Biochemist: The target is a PepSY domain-containing protein from Actinomycetes.

Its sequence is: MMGGGVWLAGDGVRVDTISQARARATQAAAVSGLTPGEVMQFTNNFYVELKDASGEATTEVLVDPATGAVFTEYGPAMMWNTGSRTAAMSADEAAAIADRWLQANAAGEQAAGMAVAYPGYYTLDTASGGTTVGMLSVNTTTGAVWYHTWHGPFVAEEDA

The starting minibinder is: NKLEKEKKHLNKFQKALKKEMKKRKRLKKEAEKLYKKDPGSKKLLNYIRSSEAMFRHLKPQLKDAYKHFKENNLATEETLKLILEVIEIIDSD

This is the structural model for those sequences.
Amino acid sequence: MMGGGVWLAGDGVRVDTISQARARATQAAAVSGLTPGEVMQFTNNFYVELKDASGEATTEVLVDPATGAVFTEYGPAMMWNTGSRTAAMSADEAAAIADRWLQANAAGEQAAGMAVAYPGYYTLDTASGGTTVGMLSVNTTTGAVWYHTWHGPFVAEEDA
Amino acid sequence: NKLEKEKKHLNKFQKALKKEMKKRKRLKKEAEKLYKKDPGSKKLLNYIRSSEAMFRHLKPQLKDAYKHFKENNLATEETLKLILEVIEIIDSD
């Protein structure tokens, strides 16, 4: 059910705000018993954290502004989501790995906020000059970093 | 052990890509048939547009995956070829 594909077909009505994206994600996730957590708006898509009934982050979806469609984010959420959790890496360890990677590969950006634990990886915001600019994920087993190149420029964010 | 975990994730990714491309191709054919017979069938058109949106957002992720897997010898030739095939199909729509 959660392995890919369209969770909710769009209706052709644009999604231009976080509130609208959250409403679409809420509708899409209800059948699976999940609810939105953090929502981030980028020019290309909205990113939405989905939480289970215990409040634990379970997976990630995107909302397309042009169509209103909700679908799985394929990168880390597809490739690295193990379906089960381990205690192999703390949030602080993930943030340190992220900062080290950013220093080497995206100078001027730093890990921002709390790293969010998904099954098998963390996802973190990145910031430049104190302003959120992007996202990246850290694999809890390998320490590999996957910077999210598909979002485009950051616009806004809202925690749950 | 690290390498084996990455190979498992790549296999899962490959299977998901193949499954989604088959589903999209099938749905596109069905929707085109229905739309020709009943132009007012907005629900199916909306589903096609949603599927196209999904693949539009998937494309940059596929490009990053291809580069990463190739540069680090993390994927079989079959997997790399599949990723390129999916990108080409997305581009040809």

All structures and binding outcomes here are computed predictions, not measurements.

Binder Y47, in helix 2, rests against target V6 and A9. Could Y47->F cost the binder some of its grip?

Structural biologist: Yes, the predicted grip loosens, and the mutant has no reliable placement. Only the hydroxyl is removed, so it may help, though the contacts don't show how.

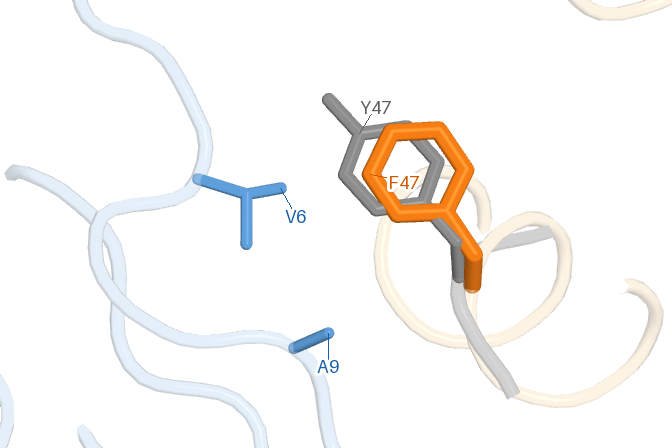
Y47->F beside target V6 and A9, with the old side chain gray, the new one orange and target residues blue. In every panel, a dashed line is a polar contact in that particular model; some don't hold up in repeat predictions, and the text doesn't count them.

Biochemist: Binder R26 has no lasting target contact, while M54 lies against target G5, V6, F71 and Y74. Is R26->K/M54->P likely to make the binder stickier?

Structural biologist: No, it is predicted to be less sticky, with no clear binding position. Proline probably disturbs helix 2 and covers less of that nonpolar patch, although neither substitution is tested alone.

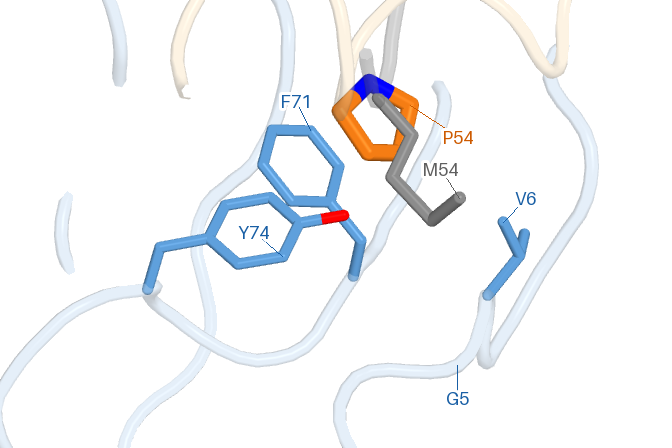
M54->P with target G5, V6, F71 and Y74.

Biochemist: Binder N46, in helix 2, grazes target G10 and D11. Will the target be bound less tightly after N46->S?

Structural biologist: Yes, less tightly in the prediction, and the placement is uncertain. Such faint contacts don't explain the loss.

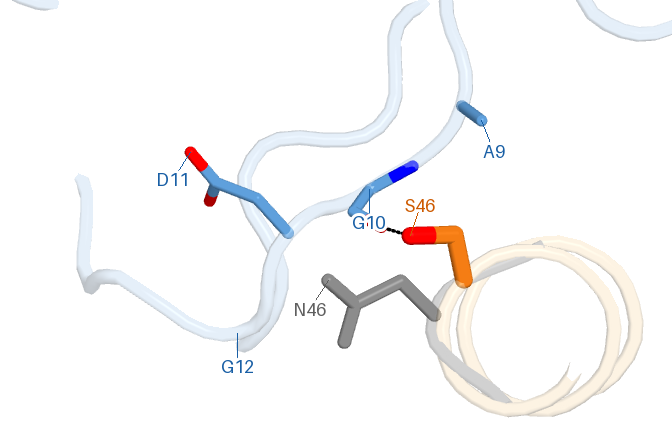
N46->S near target G10 and D11.

Biochemist: Binder K2 touches target T142, binder A53 meets target D64, and binder L10 and F69 meet target M79. Could K2->R/L10->R/A53->K/F69->V cost some grip?

Structural biologist: Yes, the modelled grip loosens, and no dependable complex emerges. A charge at 10 and a smaller side chain at 69 may spoil the greasy cover over target M79.

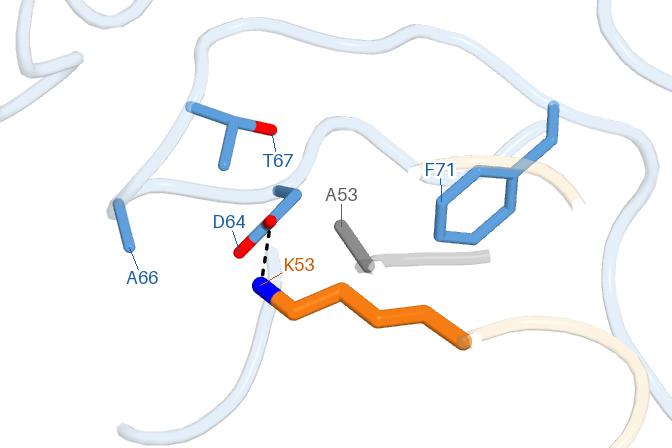
A53->K with target D64, A66, T67 and F71.

Biochemist: Binder L10 and P60 touch target M79 and W150 respectively, binder E20 skims target G4, and binder M54 covers the patch around target F71. Is L10->D/E20->K/M54->G/P60->D likely to be stickier?

Structural biologist: No, I expect it to be less sticky, and its position is unresolved. Aspartates plausibly suit those nonpolar partners poorly, while glycine removes packing and tends to weaken helices.

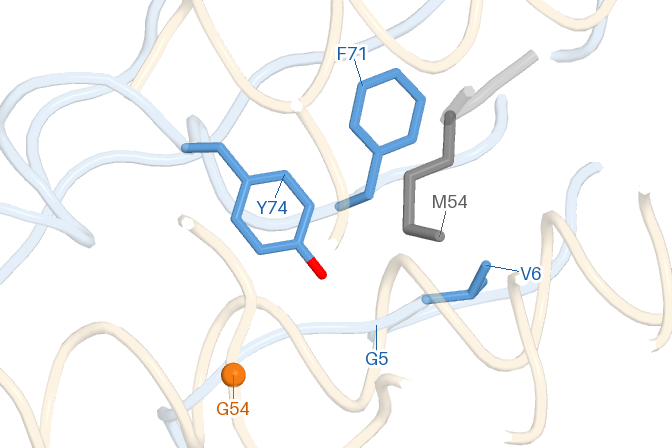
M54->G, overlaid on the earlier pose, with target G5, V6, F71 and Y74.

Biochemist: Binder H9 and A65 just reach target M79 and W146 respectively, binder K2 meets target T142, and binder M54 sits on that same patch. Will the target be bound less tightly after K2->P/H9->R/M54->F/A65->G?

Structural biologist: No, far more tightly by prediction, so this becomes the parent sequence. Binder R9 hydrogen-bonds to the target's M79 backbone and leans on its W80, while binder F54 covers target G5, V6 and F71. Binder P2 and G65 only brush the target. Binder E6 and D64 gain hydrogen bonds to target N139 and W146 respectively. Arginine's reach and phenylalanine's flat ring may both help, but the credit can't be divided.

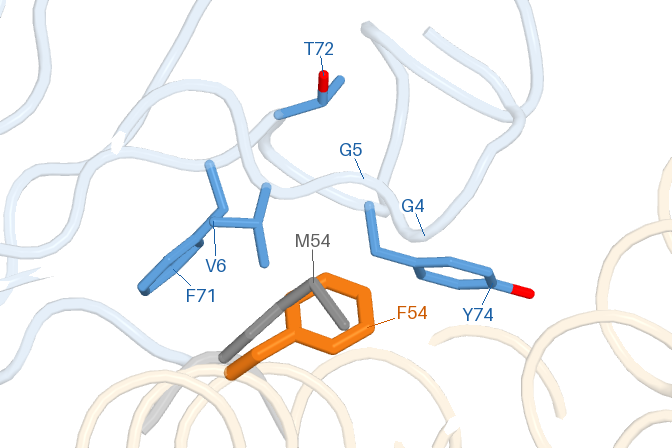
M54->F with target G5, V6, F71 and Y74.

Biochemist: Binder E6 now bonds to target N139, and binder S50 touches target A9 and hydrogen-bonds to the target's G10 backbone. Could E6->Q/S50->Q weaken the grip?

Structural biologist: Yes, the predicted grip loosens greatly. The binder shifts, its Q6 merely grazing target M79 and W80, and its Q50 the target's G10 loop and T67. Binder R9, F13 and L17 lose packing too. Glutamine may be too long for serine's close approach to the backbone.

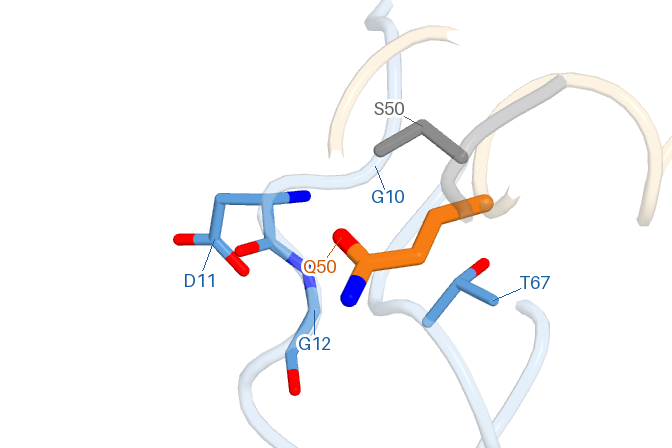
S50->Q, with the old binder overlaid on the new pose, beside target G10, D11, G12 and T67.

Biochemist: Binder Q61 hydrogen-bonds to the target backbone at Y74 and G75 and lies against target Y74 and W150. Binder D64 bonds to target W146 and T149. Is Q61->W/D64->S likely to make it stickier?

Structural biologist: No, it is predicted to be far less sticky, without a trustworthy placement. Tryptophan probably cannot reproduce glutamine's backbone bonds, though this mutant can't separate the substitutions.

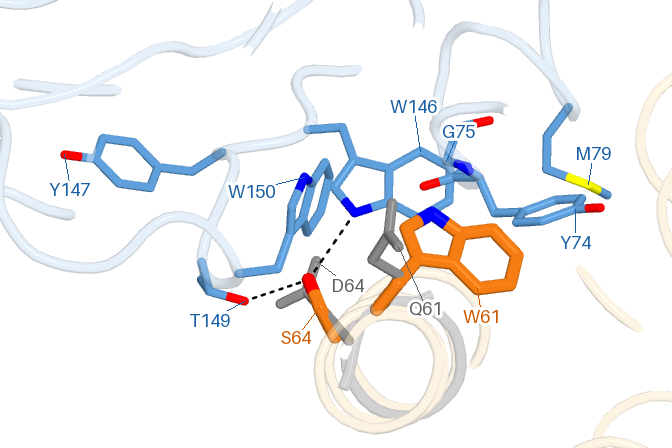
Q61->W/D64->S with target Y74, G75, W146, T149 and W150.

Biochemist: Binder S41, in a loop, has no stable target contact, and binder D64 still bonds to target W146 and T149. Will the target be held less tightly after S41->R/D64->S?

Structural biologist: No, more tightly as modelled, and this becomes the parent sequence. Binder S64 keeps those bonds and adds packing against target W150, while binder R41 stays unengaged. Elsewhere, contacts are traded, with binder E6 and F69 reaching target W80. A small neutral hydroxyl may suit the tryptophans better than a charge, which points to Q61->W for the previous loss.

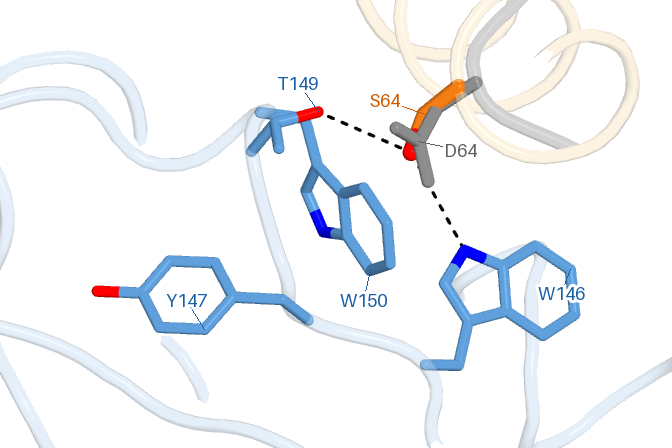
D64->S with target W146, T149 and W150.

Biochemist: Binder L10 and F13 touch target M78, with F13 also on target Y74. Binder S50 bonds to the target's G10 backbone, and binder I83, in helix 3, has no steady partner. Could L10->E/F13->P/S50->A/I83->M cost some grip?

Structural biologist: Yes, the computed grip loosens sharply, leaving no convincing complex. A charge against methionine, a proline within helix 1 and a missing hydroxyl could each contribute.

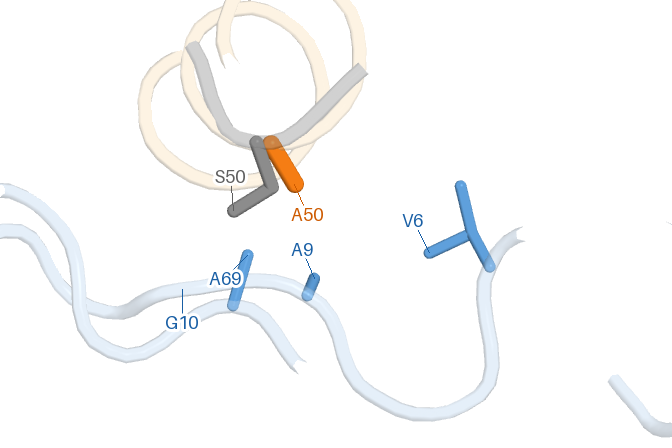
S50->A with target V6, A9 and G10.

Biochemist: Binder R9 bonds to the target's M79 backbone. Binder H57 hydrogen-bonds to target N45 and D64 and touches target F71. Is R9->K/H57->W likely to be stickier?

Structural biologist: No, far less sticky in the prediction, with no settled position. Tryptophan probably fits histidine's polar niche poorly, and lysine may lack arginine's reach.

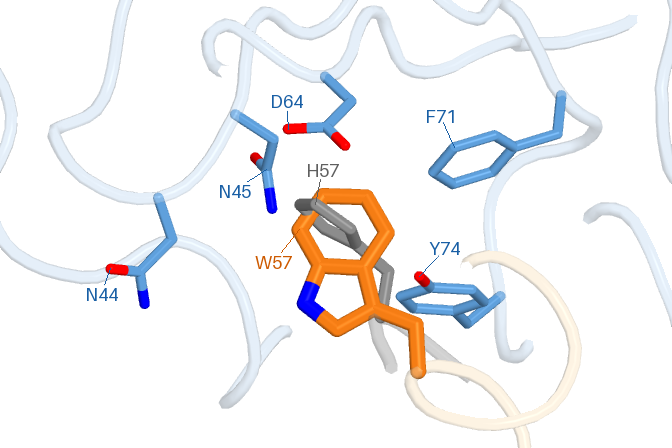
H57->W with target N45, D64 and F71.

Biochemist: Binder L27, in helix 1, makes no persistent target contact. Will the target be bound less tightly after L27->K?

Structural biologist: No, tighter binding is predicted, making this the parent sequence. K27 doesn't engage the target either, but binder R9, L17 and R24 gain packing on target W80, Y74 and V6 respectively, while some other helix 1 contacts lapse. The effect seems indirect, perhaps a small adjustment of that helix.

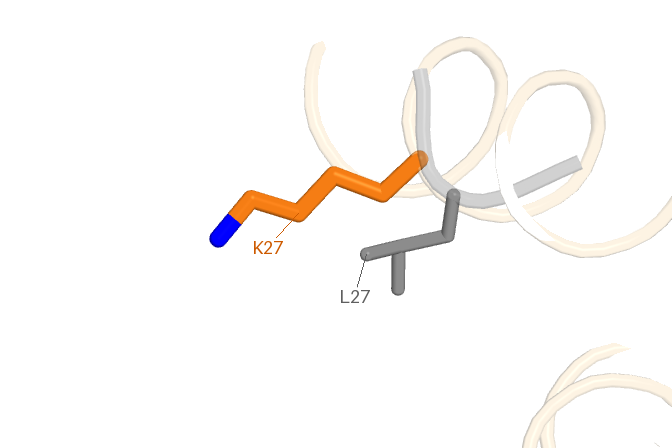
L27->K, with the old binder overlaid on the new pose and no target residue near enough to draw.

Biochemist: Binder P2 skims target T141, and binder F54 covers target G5, V6 and F71. Could reverting them, P2->K/F54->M, cost some grip?

Structural biologist: Yes, the predicted grip loosens. Binder K2 rests on target T141, and binder M54 keeps the patch and adds target G4. Despite other packing gains, binder E6 loses its bond to target N139, and binder R9 and L17 leave target W80 and Y74. Proline, phenylalanine or both may help seat helix 1.

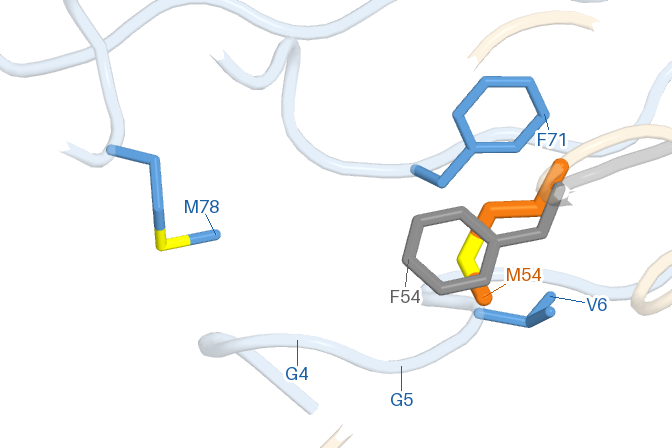
F54->M with target G4, G5, V6 and F71.

Biochemist: Binder Q61 still holds the target backbone at Y74 and G75. Is Q61->Y likely to make the binder stickier?

Structural biologist: No, it is computed to be far less sticky and cannot be placed reliably. As with tryptophan, a bulky ring probably crowds the site and forfeits the amide's hydrogen bonds.

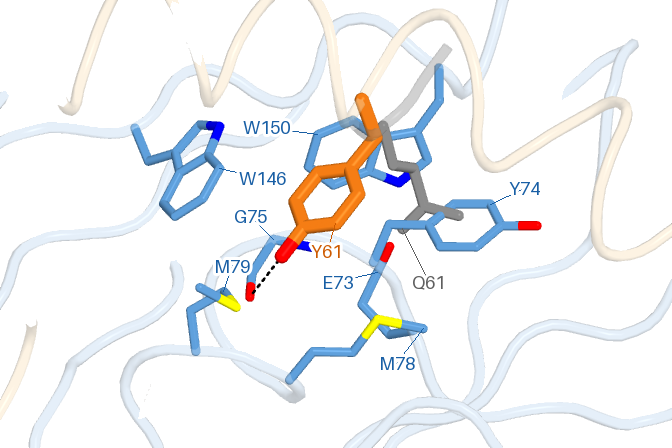
Q61->Y with target Y74, G75 and W150.

Biochemist: Binder R9 engages the target's M79 backbone and W80, and binder L58 touches target Y74. Will the target be bound less tightly after R9->E/L58->Y?

Structural biologist: Yes, less tightly as modelled. Binder Y58 meets target F71 and M78 and bonds to the target's T72 backbone, but binder E9 disengages and binder Q61 loses its bond to target G75. Those losses apparently outweigh the gains.

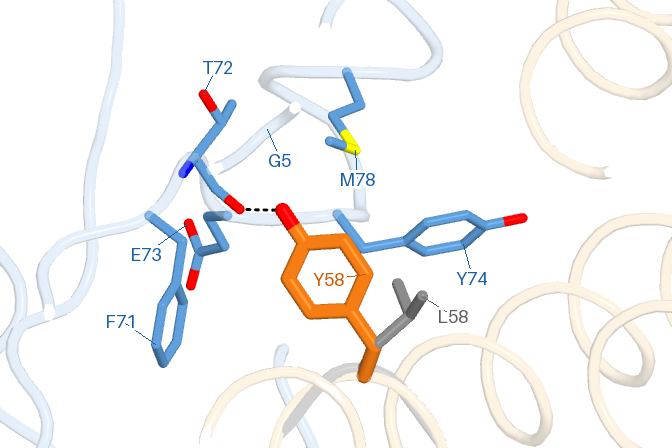
L58->Y with target F71, T72, Y74 and M78.

Biochemist: Which design is best overall?

Structural biologist: The one carrying K2->P/H9->R/L27->K/S41->R/M54->F/D64->S/A65->G, predicted to bind far better than the start, with a confidently modelled interface.

Its sequence is: NPLEKEKKRLNKFQKALKKEMKKRKRKKKEAEKLYKKDPGRKKLLNYIRSSEAFFRHLKPQLKSGYKHFKENNLATEETLKLILEVIEIIDSD

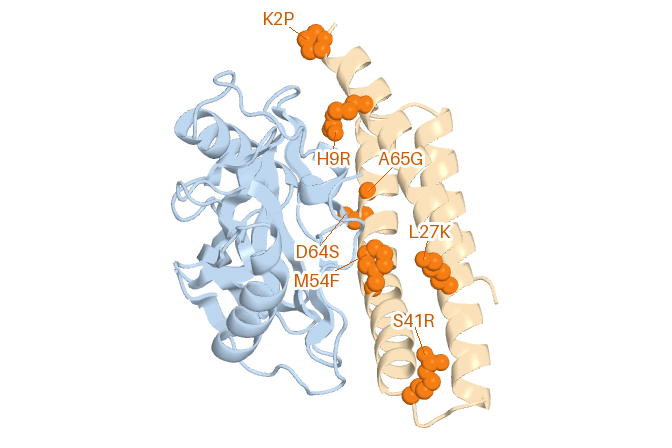
The final complex, with the target pale blue, the binder pale orange and side chains that differ from the start as orange spheres.

Biochemist: What does this target want from a binder?

Structural biologist: The predictions favor compact hydrogen-bonding side chains along helix 2. The clearest case is glutamine at 61, for the target backbone at Y74 and G75. Combined substitutions also support serine at 50 for target G10, histidine at 57 for target N45 and D64, and serine at 64 for target W146 and T149. Among these polar anchors, phenylalanine at 54 appears to suit the patch around target V6 and F71.

On helix 1, they favor glutamate at 6 for target N139, arginine at 9 for target M79 and W80, nonpolar residues at 10 and 13 over the target's methionines, and lysine at 27, outside the interface. They disfavor aromatic rings at 61 and trimming binder N46 or Y47. Less certainly, they argue against tryptophan at 57, charges at 10, and helix breakers at 13 or 54.